Mutating a minibinder against Legionella londiniensis YhbH

The target was the sigma 54 modulation protein YhbH from Legionella londiniensis.

Target sequence: MQIQINPGNQVHGYQYVAKEIEAQLTKKLHRFEGYITRIEVHVEDDHQKTGENDKRCLLEARLKHHQPVVASDTAPSYKEAINGAIDKLKRALDSTIGRLSNNG

Starting binder sequence: SKKKEDEELMNELKDAIILAKYYIKNPEKLSEEELYYTLPYLEKIAAKAPPKAKPPPKLKLKPGMTPEELLAYYRQALINYYNYFKIVYKILAQ

Here is the predicted structure of the unmutated complex.
Amino acid sequence: MQIQINPGNQVHGYQYVAKEIEAQLTKKLHRFEGYITRIEVHVEDDHQKTGENDKRCLLEARLKHHQPVVASDTAPSYKEAINGAIDKLKRALDSTIGRLSNNG
Amino acid sequence: SKKKEDEELMNELKDAIILAKYYIKNPEKLSEEELYYTLPYLEKIAAKAPPKAKPPPKLKLKPGMTPEELLAYYRQALINYYNYFKIVYKILAQ
Repeated sequence: MQIQINPGNQVHGYQYVAKEIEAQLTKKLHRFEGYITRIEVHVEDDHQKTGENDKRCLLEARLKHHQPVVASDTAPSYKEAINGAIDKLKRALDSTIGRLSNNG
Repeated sequence: SKKKEDEELMNELKDAIILAKYYIKNPEKLSEEELYYTLPYLEKIAAKAPPKAKPPPKLKLKPGMTPEELLAYYRQALINYYNYFKIVYKILAQ
């Protein structure tokens, strides 16, 4: 399972965020590593309303013999957005892999 | 409901914009893998959009395209999707 971390234009503290992303993805998605060839990680600013500068993390998991699974989250900090996106990705992978096993 | 479906589409548009913008800004990252994974995802999101703006044409690869022609075609498709998704997002946000 390859992990590619793609910082946005104005991501400060990239090296600390990248190490945390790799650790959390490895830990939480270990049981899927036989199905995942590559995870593309994108982190950017997300303006929701006037006066708010939230962060958005997008995860694209590229699978063997299946369309990619995409999960994302928005939160006040990079750490929160990344963790939320990872949890959503895990749930989406559970559902997708379950369907692949049943359908065959 | 229509309002909930629009909100879900707006979140998908944010993701599609992020993906398209990344590869437009980093063309050296483009490969056949992105043609297989990224572009079909963008087409899927575009198909959900209401018809208030003209969507980009669907991708049609012609036989005999050189690697340079394929790359140029792919980059132009990303630019067209990026511009389209931004327009649709603004319409839905109004």

Every structure and binding outcome here came from computation rather than experiment.

With L9A in the binder's first helix, predicted binding to the target went up. Neither leucine nor alanine made a lasting target contact here. The binder's Thr38 picked up a hydrogen bond to target Glu60, so the benefit may have been indirect, though the contacts did not show how. This mutant became the incumbent.

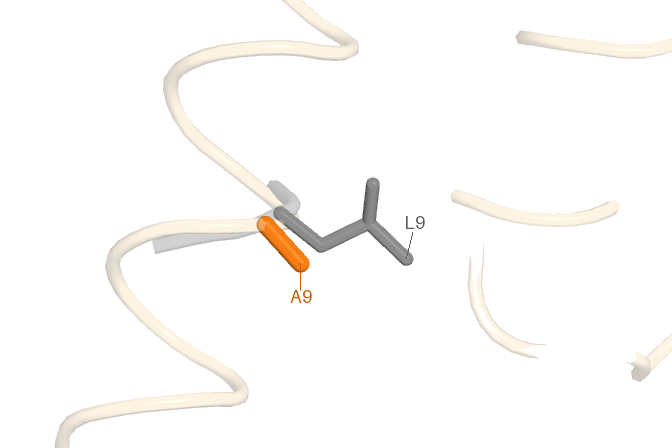
L9A, with the old side chain in gray and the new in orange; target residues, blue in close-ups, were too distant to be drawn. Each close-up shows one of several predicted models, with close polar atoms joined by dashes; the discussion ignores those that don't recur across predictions.

Modelling suggested that L19Y, also in the first helix, hindered recognition of the target. Tyrosine kept the leucine's packing against target His42 and Leu58 and added hydrogen bonds to Glu60 and Arg62. However, binder Thr38 lost its bonds to those same residues, and binder Tyr37 let go of the backbone of target Leu63. The larger side chain probably took partners away from the second helix.

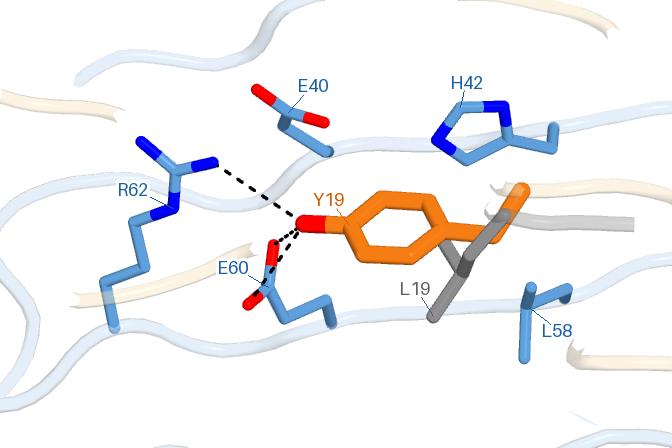
L19Y among target Glu40, His42, Leu58, Glu60 and Arg62.

As for Y22F, the mutant was predicted to bind more tightly. In the first helix, Tyr22 had lain against target Asn6 and His42 and hydrogen-bonded to Asn6. Phenylalanine kept the packing without the bond, which suggested that the ring was the useful part and that the hydroxyl did not repay the cost of leaving water. The incumbent became L9A/Y22F.

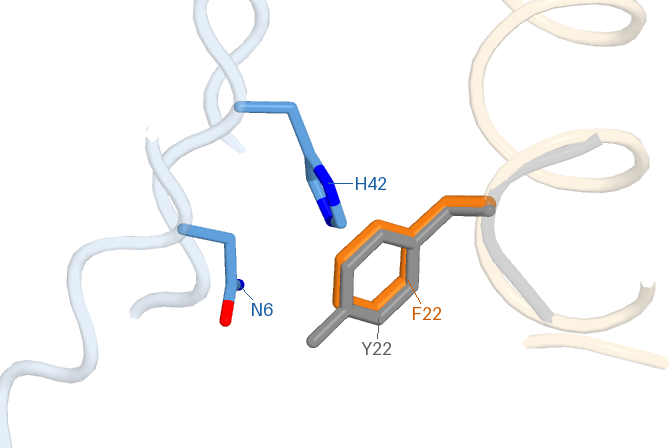
Y22F beside target Asn6 and His42.

The computed outcome of D15N was a less stable complex. From the first helix, Asp15 had formed a salt bridge with target Arg56, rested against Leu58 and hydrogen-bonded to Ser72. Asparagine held on to target Ser72 and touched Val70, but lost the bridge and the Leu58 contact. Since the two side chains are nearly the same size, the missing charge was the likely cause.

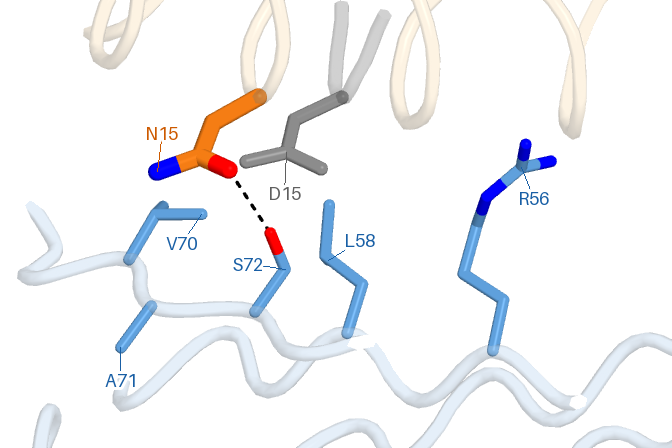
D15N with target Arg56, Leu58, Val70 and Ser72.

If tested, E33P was expected to come out far behind the incumbent. Glu33, in the binder's second helix, had paired with target Arg62, whereas proline found no regular partner. Binder Tyr37 and Thr38 also lost hydrogen bonds to the target. Proline removes the charge and restricts the backbone, and either change could have unsettled this stretch.

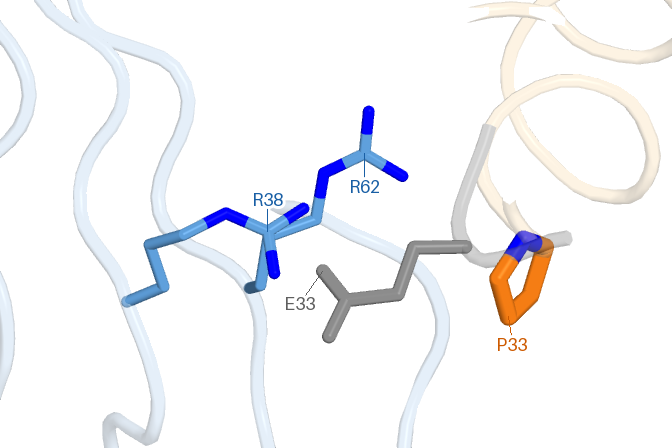
E33P near target Arg38 and Arg62.

When the binder carried F22S, its predicted affinity fell. Where the ring had covered target Asn6 and His42, serine only grazed His42, and binder Leu19 also came away from that histidine. Serine was presumably too small to fill the space over the target's strands.

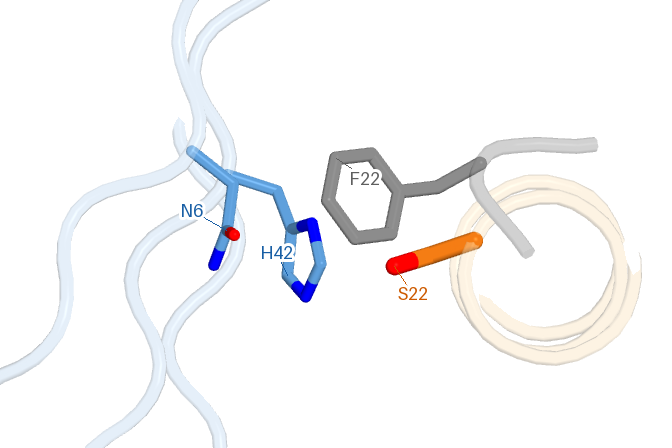
F22S beside target Asn6 and His42.

With Y37M in the second helix, modelled binding went down sharply. Tyr37 had leaned on target Arg62 and Pro68 while hydrogen-bonding to the Leu63 backbone. Methionine managed only a faint contact with that proline, and the bridge from binder Glu33 to target Arg62 disappeared. A flexible chain apparently could not stand in for a flat ring with a polar tip.

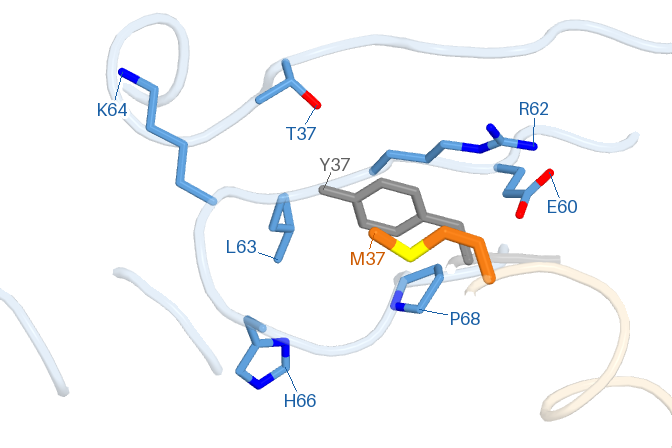
Y37M with surrounding target residues including Arg62, Leu63 and Pro68.

The model suggested that F22L greatly hindered recognition of the target. Leucine still reached target Asn6 but not His42, and the binder shifted its position, with its Leu19 also leaving that histidine. Taken with the serine result, this implied that position 22 needed an aromatic face, and that hydrophobicity alone was not enough.

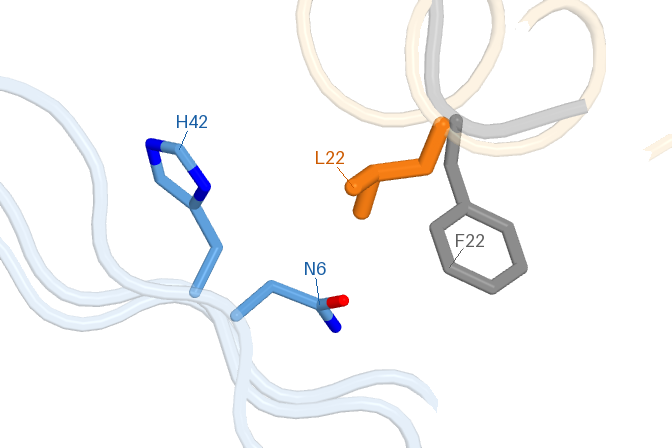
F22L beside target Asn6 and His42, with the old binder overlaid on the new pose.

Regarding L19K, the mutant was predicted to bind about as well as the incumbent. Lysine stayed against target His42 and traded the Leu58 contact for salt bridges with Glu40 and Glu60. It also brought a positive charge close to target Arg62, and binder Tyr23, Tyr37 and Thr38 lost existing hydrogen bonds. Gains and losses seemed to cancel, and Leu19 was kept.

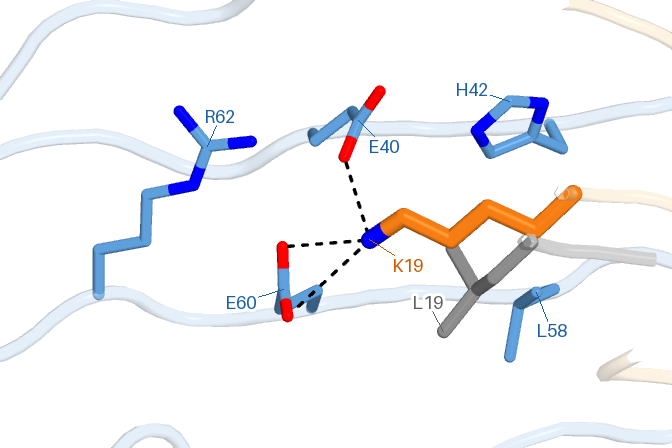
L19K among target Glu40, His42, Leu58, Glu60 and Arg62.

The predicted result of E33R was a much less stable complex. Arginine gave up the salt bridge to target Arg62 and hydrogen-bonded to the Leu63 backbone instead. Binder Tyr37 lost its hold on both of those residues, so the charge reversal appeared to remove an attraction and displace a useful neighbor as well.

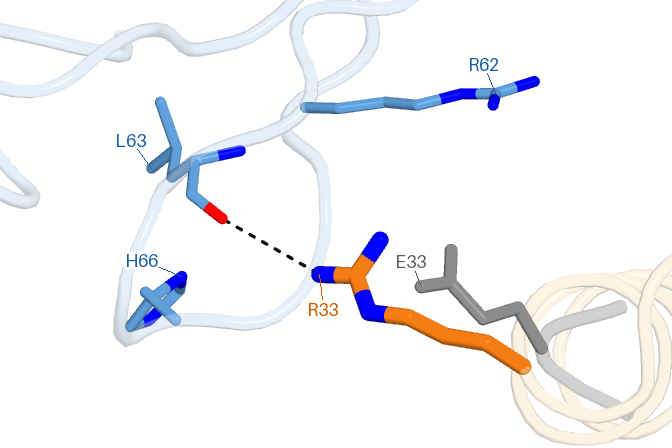
E33R with target Arg62, Leu63 and His66, with the old binder overlaid on the new pose.

Put to the test, K29G would be expected to trail the incumbent by a wide margin. Lys29, in the loop between the binder's first two helices, had only brushed target Gln4 and Asn6, and glycine made no persistent contact. That small loss hardly explained the result. Glycine may have loosened the loop, since the salt bridges on either side, from binder Lys21 to target Glu44 and binder Glu33 to target Arg62, both vanished.

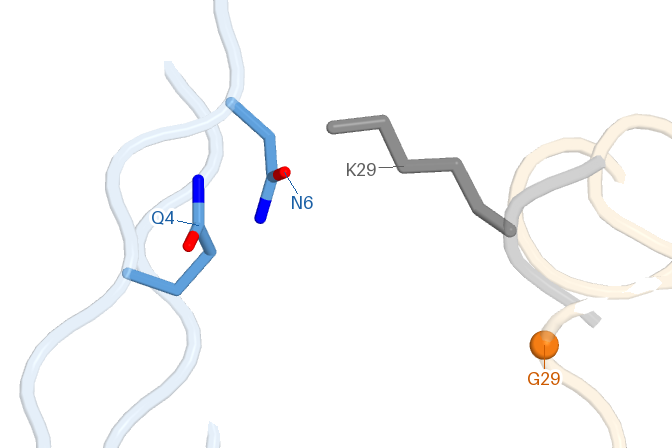
K29G near target Gln4 and Asn6.

Once the binder carried Y37F, its computed affinity fell. The ring still sat against target Arg62 and Pro68, and the only contact lost was the hydrogen bond to the Leu63 backbone. This pointed fairly cleanly to the hydroxyl. The substitution that had helped at binder position 22 hurt here, perhaps because a backbone group makes a better-fixed partner than a mobile side chain.

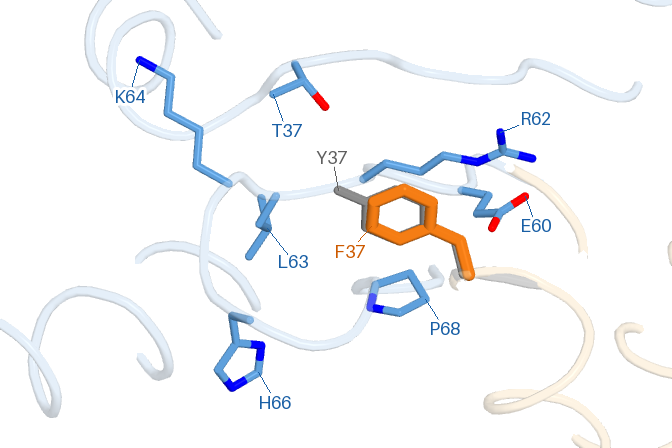
Y37F with surrounding target residues including Arg62, Leu63 and Pro68.

With E34R in the second helix, predicted binding dropped steeply. Glu34 had formed a salt bridge with target Arg62 while sitting near the like-charged Glu40. Arginine paired with that glutamate but faced target Arg38 and Arg62, and binder Tyr23 and Tyr37 lost hydrogen bonds. Repulsion from the target's arginines probably outweighed the new pairing.

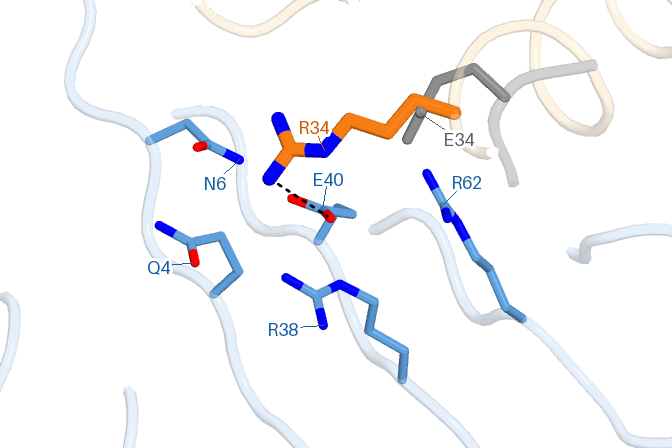
E34R with nearby target residues including Arg38, Glu40 and Arg62.

Our model suggested that D15W severely hindered recognition of the target. The mutant could not be placed on the target reliably, so there were no new contacts to interpret. A bulky, neutral indole was plausibly a poor fit where aspartate had engaged target Arg56, Leu58 and Ser72.

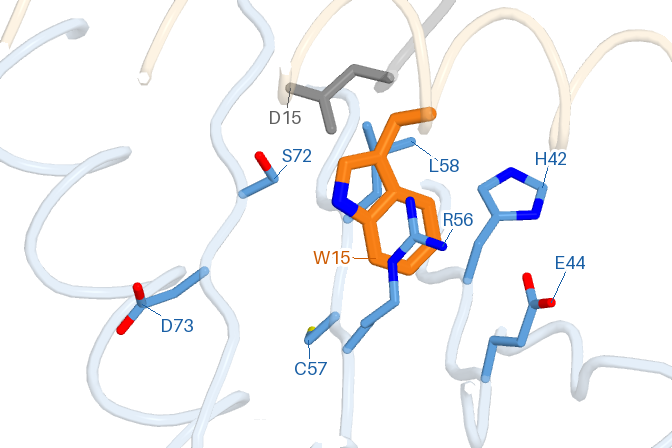
D15W with nearby target residues including Arg56, Leu58 and Ser72.

As for E33F, the mutant was predicted to bind far more loosely. Phenylalanine lay against target Arg62 without the salt bridge, while binder Tyr37 left target Arg62 and Leu63 for His66 and Gln67. Proline, arginine and phenylalanine had all done much worse than glutamate, suggesting a preference for an acid at this position.

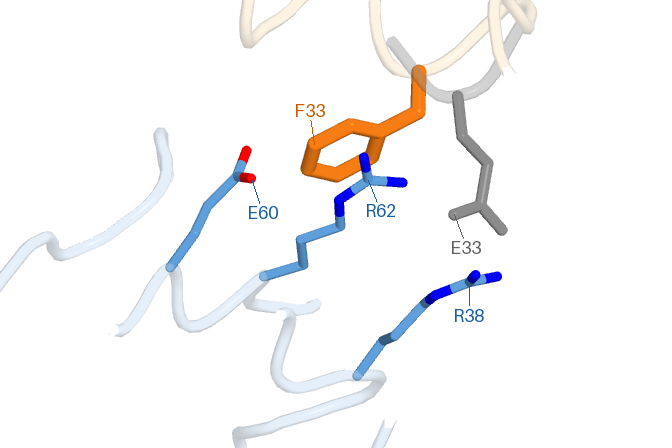
E33F near target Arg38, Glu60 and Arg62.

The modelled effect of K44A was to destabilize the complex. Lys44, farther along the second helix, had made only glancing contact with target Gln67, and alanine had no steady partner. The bridge from binder Lys21 to target Glu44 was also lost, but the local contacts offered no clear explanation.

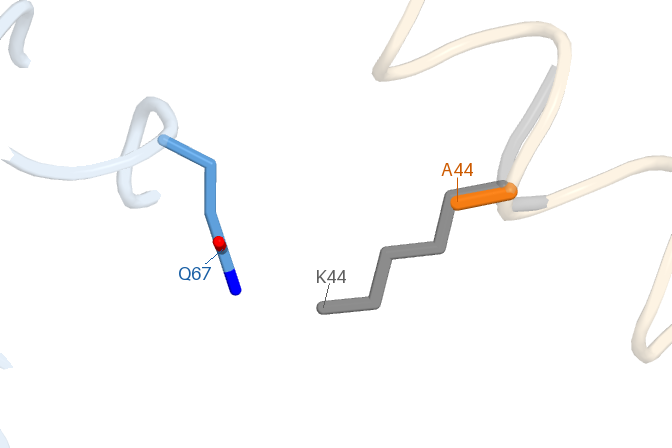
K44A near target Gln67.

If tested, P40E was expected to come out ahead of the incumbent. Pro40, in the second helix, had made no lasting target contact, whereas glutamate rested against target Gln67 and hydrogen-bonded to it. Binder Leu19 gained packing with target Glu60 and Val70, and binder Tyr23 switched its hydrogen bond from target Arg62 to Glu60. The benefit could have come from the new contact, from taking proline out of a helix, or both. The mutation was kept even though binder Lys21 and Glu33 lost their salt bridges, so neither bridge appeared indispensable.

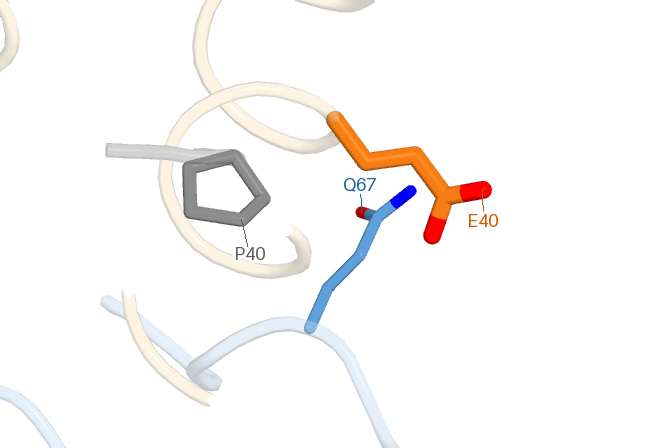
P40E beside target Gln67.

The best design overall was L9A/Y22F/P40E, which was predicted to bind far better than the starting binder and had a confidently modelled interface.

Final sequence: SKKKEDEEAMNELKDAIILAKFYIKNPEKLSEEELYYTLEYLEKIAAKAPPKAKPPPKLKLKPGMTPEELLAYYRQALINYYNYFKIVYKILAQ

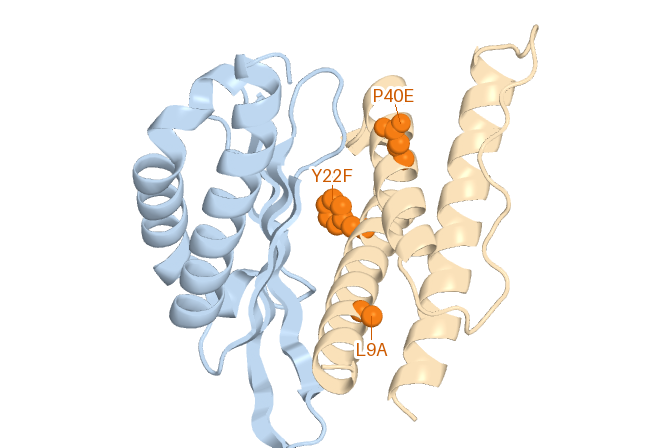
The final complex, with the target in pale blue, the binder in pale orange and the L9A/Y22F/P40E side chains as orange spheres.

Along the binder's first helix, the predictions favored a small acid next to a hydrophobic patch that covered the target's strands. Binder Asp15 engaged target Arg56 and Ser72, binder Ile18 and Leu19 covered target His42 and Leu58, and binder Phe22 laid a plain aromatic ring over target Asn6 and His42. Position 19 tolerated lysine but did worse with tyrosine, and Ile18 was never varied. Away from the interface, alanine was preferred to leucine at position 9.

Along the second helix, they favored glutamates and tyrosines facing the target's arginines and its loop from His65 to Pro68. In the final model, binder Glu33 hydrogen-bonded to target His65, binder Glu34 paired with target Arg38, and binder Thr38 and Glu40 bonded to target Arg62 and Gln67, respectively. Binder Tyr37 and Tyr41 lay along the target loop, with Tyr37 now bonding to its backbone at His65.

The predictions argued against replacing the binder's acids at 15, 33 and 34, removing the rings at 22 and 37, or dropping the Tyr37 hydroxyl. They also disfavored proline at 33 or 40, and trimming Lys29 or Lys44 just because they seemed peripheral. A new hydrogen bond or salt bridge was no guarantee of better predicted binding, and had to be weighed against whatever the neighboring residues gave up.